Target, a putative lipoprotein from Hallella multisaccharivorax: MRHKKLLFLTLMTFFLTACHRATLEDMAAKTASDYTERYCPTPVEDFQRTDSITFDRGTHTFSYYYTLTGKIDDPAVIEKGEKQILATIIGSLKENTSMKDYKQAGYNFRYVYRSQKNGNVMIDKTFKQKDYK

Starting nanobody binder, numbered sequentially along its chain: EVQLVESGGGLVQPGGSLRLSCAASGSIKNVLLQAWYRQAPGKGRELVAGIFIFFLIFYADSVKGRFTISRDNAKNTLYLQMNSLRPEDTAVYYCAFRILSSDLFGWETYWGQGTLVTVSS

Here is the predicted structure of the unmutated complex.
Amino acid sequence: MRHKKLLFLTLMTFFLTACHRATLEDMAAKTASDYTERYCPTPVEDFQRTDSITFDRGTHTFSYYYTLTGKIDDPAVIEKGEKQILATIIGSLKENTSMKDYKQAGYNFRYVYRSQKNGNVMIDKTFKQKDYK
Amino acid sequence: EVQLVESGGGLVQPGGSLRLSCAASGSIKNVLLQAWYRQAPGKGRELVAGIFIFFLIFYADSVKGRFTISRDNAKNTLYLQMNSLRPEDTAVYYCAFRILSSDLFGWETYWGQGTLVTVSS
């Protein structure tokens, strides 16, 4: 009797947890794919465009792919400014509330910046929960 | 949210000078670009000068050597010093800040209301 009741409570807890995880993953994947299909590649604005946003279910990682153009499409400029670019991004991640469920679940946020001139990656940084909590 | 208020526009003779100010409210640590744009009557809005990530300064070719962008971090204010003004500099000048959007998927530009600069005899 007690073992059946304990097993039933354990099974219910497992099912509720599994359903919540699947729903959040599905929401993340849909959000990324919907944005990419509707808007990407975006127009260039202020020397930058968004090429795509993806979500990887295996790593729970949002990836944001950008192309840099014009005056900032220069590896020396980006190398000099990389710390400030990353500080701007992490500051926004810390203050953001609309992605709260993903942040509380420990999802990762990856930012990739490429040169328009040659396609080379100039920044590829993943922020984990320890970085934005 | 960032709110931007421009000031300093007016009527000036050719060869004169003006200094535009853009007071920003709110945190700017998540700002990628701080810039001045202008829009002349019947024309599109064009970039005049900008500061990318708080250190990289750039100018439109038409204003190089005449205009200077700067900022005062203590006052949270962006400036545009305009010297040797010409009639073709006549436009509404807008301050703009580019900030990571609230959904973290894109970047948004916040605009001030604009300030009119008229260069005329």
């Amino acid at each position: 009797m007690r073992h059946k009741k304990l097993l039933f409570l354990t099974l219910m807890t497992f099912f509720l947890t599994a359903c919540h995880r699947a729903t959040l993953e599905d929401m993340a994947a849909k959000t990324a794919s919907d944005y990419t299909e509707r808007y990407c590649p975006t127009p260039v604005e202020d020397f930058q465009r968004t090429d795509s946003i993806t979500f990887d279910r295996g790593t729970h990682t949002f990836s944001y792919y950008y192309t840099l153009t014009g005056k900032i499409d220069d590896p020396a400029v980006i190398e000099k400014g990389e710390k400030q670019i990353l500080a701007t991004i992490i500051g926004s991640l810390k203050e953001n509330t609309s992605m709260k469920d993903y942040k509380q679940a420990g999802y990762n946020f990856r930012y990739v910046y490429r040169s328009q001139k040659n396609g080379n990656v100039m920044i590829d940084k993943t922020f984990k929960q320890k970085d934005y909590k | 949210e960032v709110q931007l208020v421009e000031s300093g526009g007016g009527l000036v003779q050719p060869g004169g000078s003006l200094r535009l100010s853009c007071a920003a409210s709110g945190s700017i640590k998540n700002v990628l670009l701080q810039a001045w744009y202008r829009q002349a009557p019947g024309k599109g809005r064009e970039l005049v000068a900008g500061i990318f990530i708080f250190f990289l300064i750039f100018y439109a070719d038409s204003v190089k050597g005449r205009f200077t962008i700067s900022r005062d971090n203590a006052k949270n204010t962006l400036y545009l010093q305009m010297n040797s003004l010409r009639p073709e500099d006549t436009a509404v000048y807008y301050c703009a800040f580019r900030i990571l959007s609230s959904d973290l998927f894109g970047w948004e530009t916040y605009w001030g209301q604009g300030t009119l600069v008229t260069v005329s005899s």

Every structure and mutation effect described here comes from computer prediction, not measurement.

## Step 1

Q: What do Phe58→Ser in the binder's CDR2 and Phe105→Asp in its CDR3 do?

A: Predicted affinity falls, so the starting design remains the incumbent. Phe58 lay against target Phe47 and Lys71, and Phe105 against a largely hydrophobic patch including Tyr35, Phe62 and Tyr64. The mutant has no reliable pose, so lost packing is only a plausible cause.

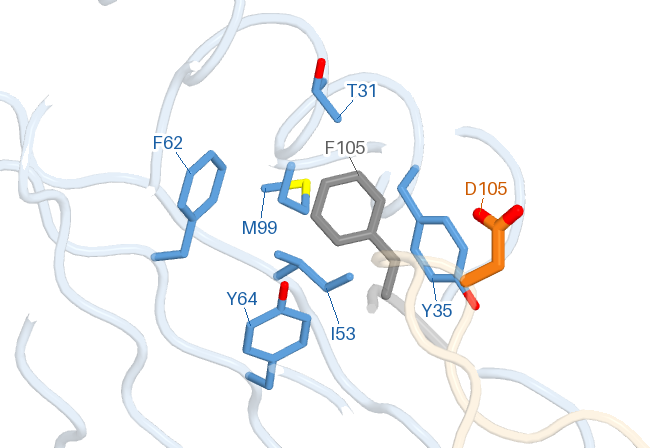
Phe105→Asp near target Tyr35, Phe62 and Tyr64, with the old side chain gray, the new orange and target residues blue. Dashes in these pictures mark polar contacts in a single prediction; the text follows the consensus of the predictions, so the two can differ.

## Step 2

Q: What about Phe52→Asn in CDR2 with Leu104→Ile in CDR3?

A: The modelled interface deteriorates, and both are dropped. Phe52 touched target Ile72 and Ile85, while Leu104 touched target Leu93 and Met99. Added polarity or altered branching could disturb these greasy contacts, but the new pose is too uncertain to tell.

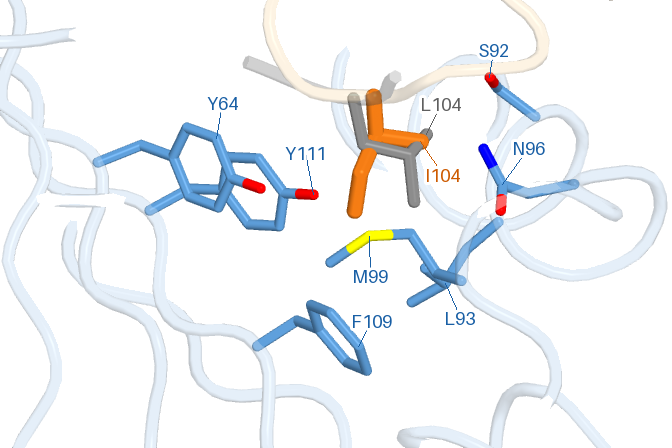
Leu104→Ile near target Tyr64, Leu93 and Met99.

## Step 3

Q: How do Ile53→Val in CDR2 and Thr109→Arg in CDR3 fare?

A: Predicted affinity rises, making this the incumbent. Val53 keeps target Gln84 and Ile85 but leaves Gly81. Where Thr109 hydrogen-bonded to target Glu45 and Asp46, arginine forms salt bridges with both. Charge pairing is the likelier benefit, though neither mutation is tested alone.

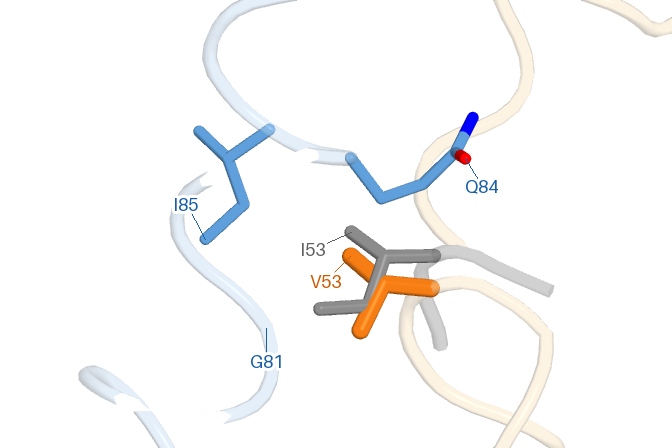
Ile53→Val beside target Gly81, Gln84 and Ile85.

## Step 4

Q: What follows from Leu33→Phe in CDR1 and Gly106→Val in CDR3?

A: The modelled interface improves greatly, and both carry forward. Phe33 adds target Phe47 to leucine's contact with Asp46. Gly106 only grazed target Tyr35, whereas valine nestles against Tyr35, Ile53 and Tyr64. Both mutations plausibly bury more hydrophobic surface.

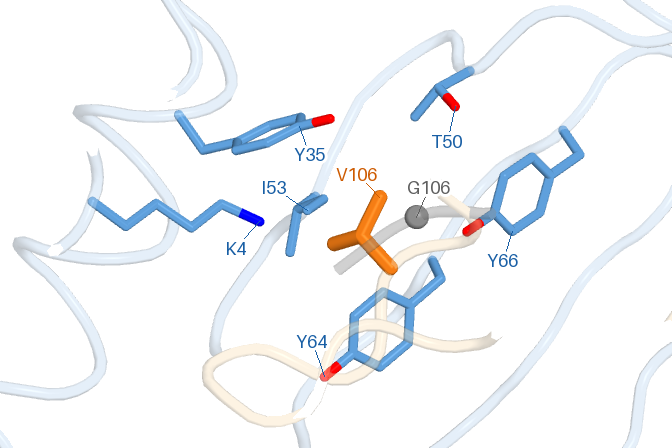
Gly106→Val near target Tyr35, Ile53 and Tyr64.

## Step 5

Q: Do Phe58→Asn in CDR2 and Asp103→Arg in CDR3 matter?

A: Predicted affinity hardly moves, and the incumbent stays. Asn58 still meets target Phe47 and Lys71, suggesting that a ring is optional here. Binder position 103 only brushes target Met99 with either charge.

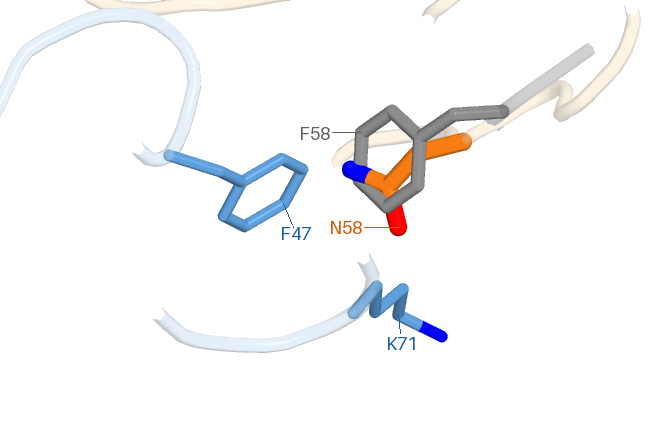
Phe58→Asn beside target Phe47 and Lys71.

## Step 6

Q: What happens with Leu100→Phe and Arg109→Tyr, both in CDR3?

A: This is a much poorer predicted binder and is discarded. Phe100 keeps leucine's contacts with target Ile89, Ser92 and Tyr111. Tyr109 rests on target Glu45 and Asp46 but cannot form arginine's salt bridges, a likely cost. Binder Tyr37 also loses its hydrogen bond to target Asp46.

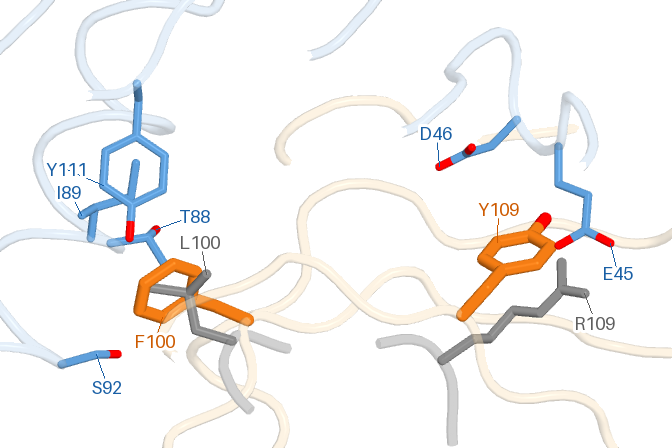
Leu100→Phe and Arg109→Tyr with target Glu45, Asp46, Ile89 and Tyr111.

## Step 7

Q: And Ser102→Thr with Trp107→Ser, also in CDR3?

A: The modelled interface holds level, leaving the incumbent in place. Ser107 loses tryptophan's contacts with target Thr88, Ile89 and Tyr113, but keeps the backbone hydrogen bond to Tyr66 and gains a hydrogen bond to Gln48. Thr102 adds a backbone bond to target Ser98. These gains may offset the lost packing.

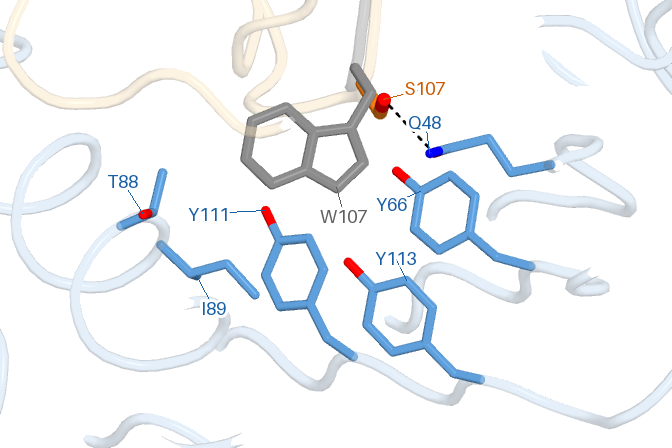
Trp107→Ser near target Gln48, Tyr66, Thr88 and Ile89.

## Step 8

Q: What is the effect of Phe33→Val in CDR1 and Ser102→Asp in CDR3?

A: The result is a better predicted binder and becomes the incumbent. Val33 keeps target Asp46 but gives up Phe47, while binder Phe52 shifts onto both. Asp102 retains serine's backbone hydrogen bond to target Asn96, adding a side-chain bond there and a backbone bond to Ser98. Either the repacking or the extra bonds could help.

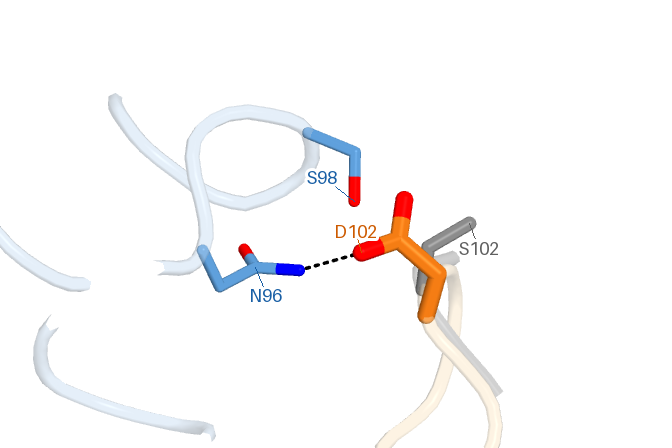
Ser102→Asp beside target Asn96 and Ser98.

## Step 9

Q: How do Ile28→Asn in CDR1 and Phe105→Leu in CDR3 compare?

A: Predicted affinity is essentially unchanged, so neither is kept. Binder position 28 makes no lasting contact either way. Phe105 by now sits against target Leu93, Asn96, Met99 and Phe109, and leucine keeps the first three, suggesting that an aliphatic side chain can serve.

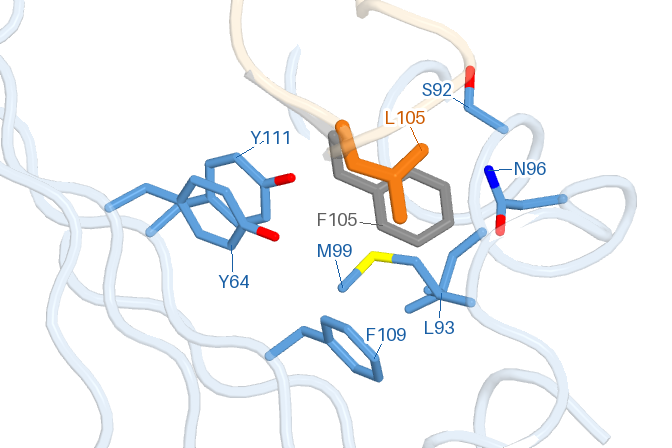
Phe105→Leu near target Leu93, Asn96, Met99 and Phe109.

## Step 10

Q: What comes of Val53→Leu in CDR2 with Arg98→Asp in CDR3?

A: Predicted affinity falls sharply, and the incumbent stands. Leu53 trades target Ile72 for Gln84 while keeping Ile85. Arg98 formed a salt bridge with target Asp46, which aspartate loses. Placing a negative charge near this acidic loop is probably the larger problem.

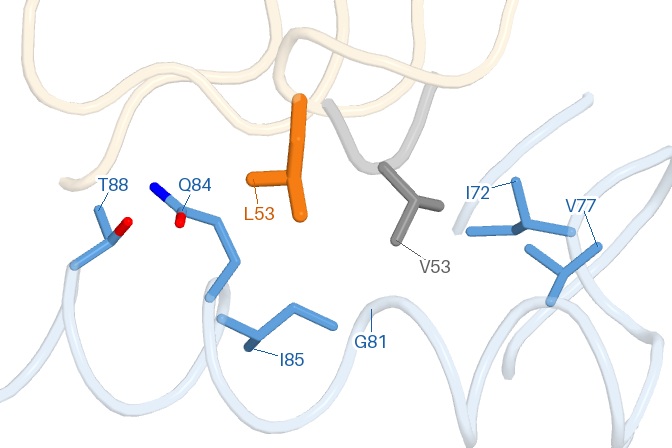
Val53→Leu near target Ile72, Gln84 and Ile85.

## Step 11

Q: What if Val33→Tyr in CDR1 accompanies Arg98→Leu in CDR3?

A: The modelled interface deteriorates greatly, and the pair is rejected. Tyr33 touches target Phe47 instead of Asp46. Leu98 keeps target Gln48 but forfeits the salt bridge. Together with step 10, this suggests that the positive charge matters, although the tyrosine may also contribute.

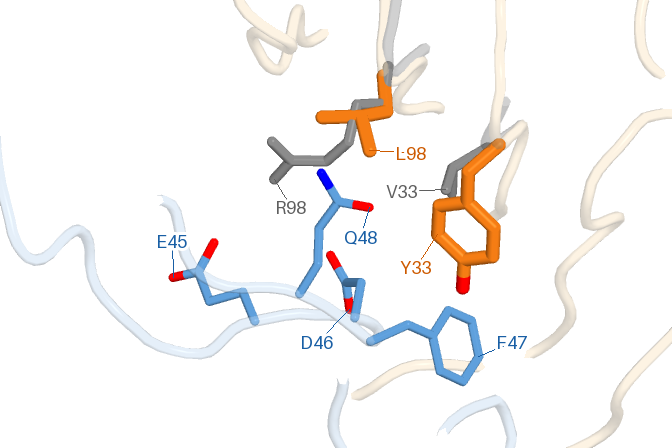
Arg98→Leu and Val33→Tyr beside target Asp46, Phe47 and Gln48.

## Step 12

Q: Where do Leu100→Gly and Leu104→Phe in CDR3 lead?

A: They give a far poorer predicted binder and are set aside. Glycine abandons target Ile89 and Tyr111. Phe104 extends leucine's contacts with target Thr31 and Tyr35 to Ala32, Ile53, Phe62 and Met99. The gap at 100 may outweigh this added packing, or the ring may fit badly.

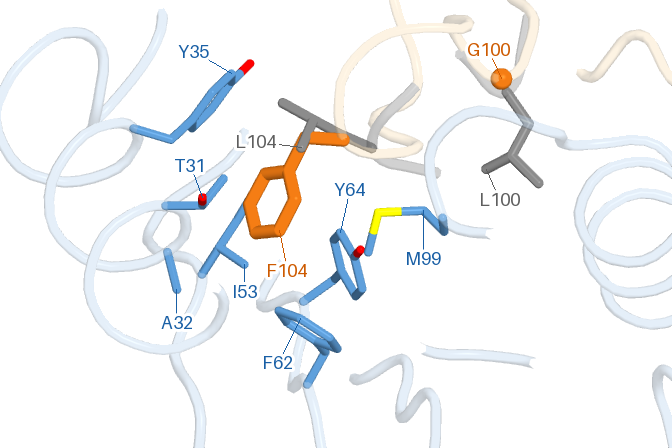
Leu104→Phe and Leu100→Gly, with target Thr31, Tyr35, Phe62 and Met99.

## Step 13

Q: How does the design respond to Asn30→Ser in CDR1 and Phe52→Asp in CDR2?

A: Predicted affinity falls steeply, so neither survives. Ser30 only skims target Thr88, where asparagine rested. Asp52 loses the ring's packing on target Asp46 and Phe47, and its negative charge probably suits that acidic neighbourhood poorly.

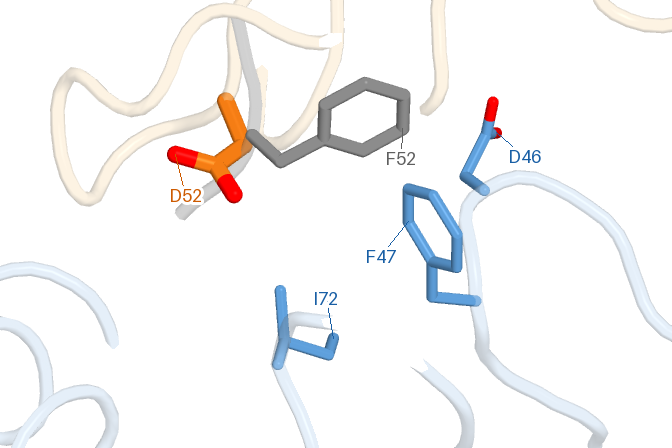
Phe52→Asp near target Asp46, Phe47 and Ile72.

## Step 14

Q: What do Phe52→Met in CDR2 and Leu104→Asp in CDR3 change?

A: The modelled interface deteriorates markedly, and the incumbent remains. Met52 preserves contact with target Asp46 and Phe47. Asp104 keeps the backbone hydrogen bond to target Tyr64 but leaves Thr31 and Tyr35, suggesting that this bond cannot replace hydrophobic packing.

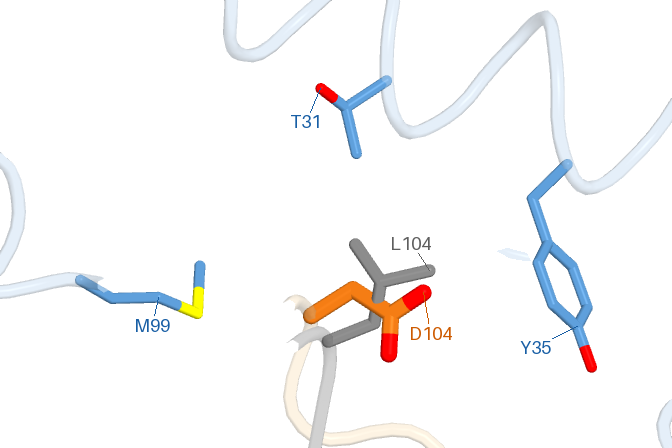
Leu104→Asp near target Thr31, Tyr35 and Met99.

## Step 15

Q: What about Phe105→Pro and Arg109→Thr in CDR3?

A: The pair makes a poorer predicted binder and is dropped. Proline keeps target Leu93 and Met99 but loses Asn96 and Phe109. Thr109 offers a hydrogen bond to target Asp46 in place of salt bridges, and binder Arg98 loses its own bridge. Reduced packing and charge pairing could both contribute.

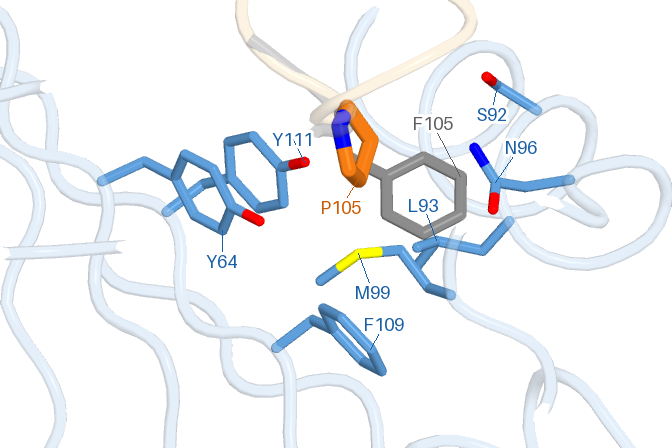
Phe105→Pro near target Leu93, Met99 and Phe109.

## Step 16

Q: Do Phe55→Tyr in CDR2 and Glu108→Gln in CDR3 make a difference?

A: Predicted affinity stays about level, and the incumbent is retained. Tyr55 still lies on target Val77 and Lys80, adding a hydrogen bond to the Val77 backbone. Gln108 loses glutamate's hydrogen bond to target Tyr35. These changes may cancel, or both may be minor.

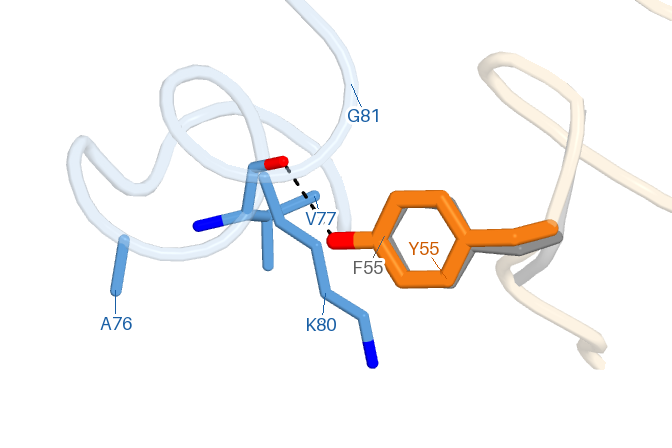
Phe55→Tyr beside target Val77 and Lys80.

## Step 17

Q: What results from Leu56→Thr in CDR2 and Phe105→Asp in CDR3?

A: Predicted affinity falls a long way, and both are discarded. Thr56 loses leucine's hold on target Lys71 and Val77. Asp105 hydrogen-bonds to target Ser92 and Tyr111 but leaves Asn96, Met99 and Phe109. Polar bonds seem to be poor compensation for the packing lost at both sites.

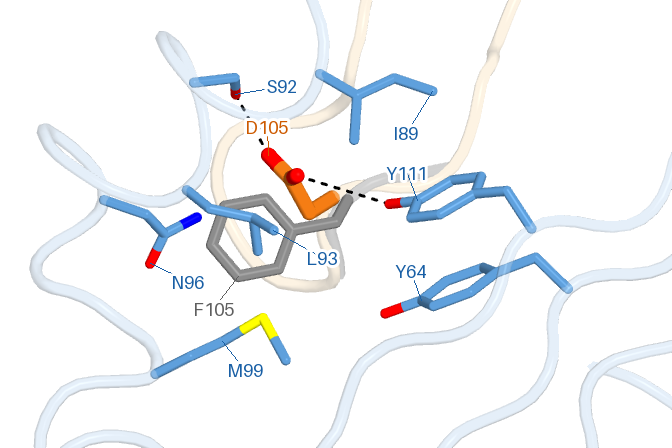
Phe105→Asp near target Ser92, Leu93, Met99 and Tyr111.

## Step 18

Q: How do Asn30→Ile in CDR1 and Phe54→Leu in CDR2 fare?

A: The modelled interface deteriorates, so the incumbent stays. Ile30 touches target Thr88, as asparagine did. Leu54 keeps target Gln84 but loses Ile85, and binder Leu56 slips off target Val77. Thinner packing by CDR2 is a possible cause.

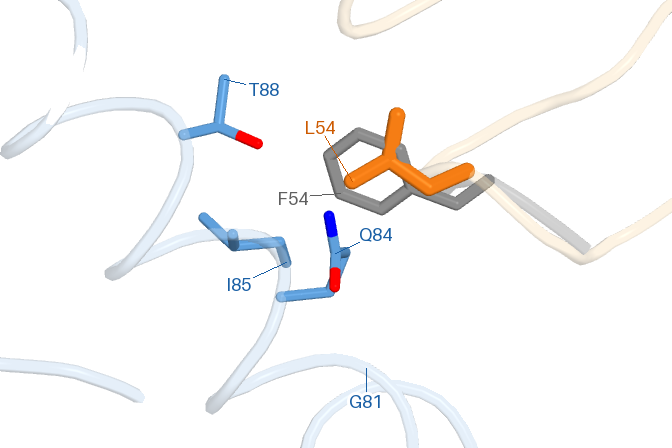
Phe54→Leu beside target Gln84 and Ile85.

## What this target wants

The best design comes from step 8 and is a far better predicted binder than the start, with a confidently modelled interface. It carries Leu33→Val, Ile53→Val, Ser102→Asp, Gly106→Val and Thr109→Arg.

Final sequence: EVQLVESGGGLVQPGGSLRLSCAASGSIKNVLVQAWYRQAPGKGRELVAGIFVFFLIFYADSVKGRFTISRDNAKNTLYLQMNSLRPEDTAVYYCAFRILSDDLFVWERYWGQGTLVTVSS

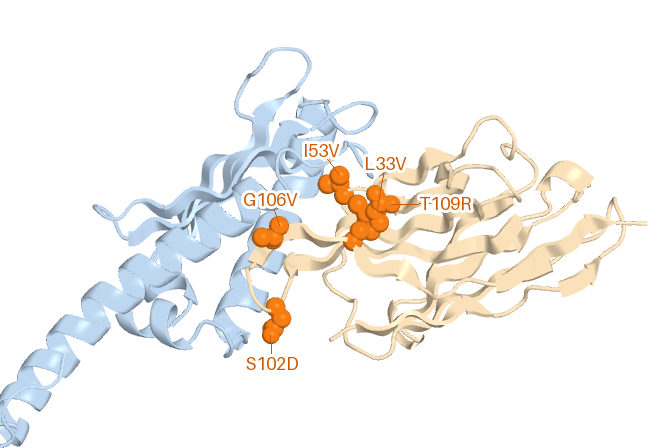
The final complex, with the target pale blue, the binder pale orange and mutated side chains as orange spheres.

Because mutations came in pairs, preferences at single positions are inferences. The predictions favor arginine at binder positions 98 and 109, facing the target's acidic Glu45 and Asp46. They favor hydrophobic side chains along CDR3: Leu100 on target Ile89 and Tyr111, Leu104 and Val106 around target Tyr35, and phenylalanine or leucine at 105 against target Leu93 and Met99. Binder Asp102 suits hydrogen bonding with target Asn96 and Ser98.

In CDR2, the predictions favor keeping Phe52 on target Phe47, Val53 and Phe54 on target Ile85, and Leu56 on target Val77. Binder positions 28, 55, 58, 103, 107 and 108 appear to tolerate some change. The predictions argue against aspartate at binder positions 52, 98, 104 and 105, against glycine at 100, and against removing either arginine.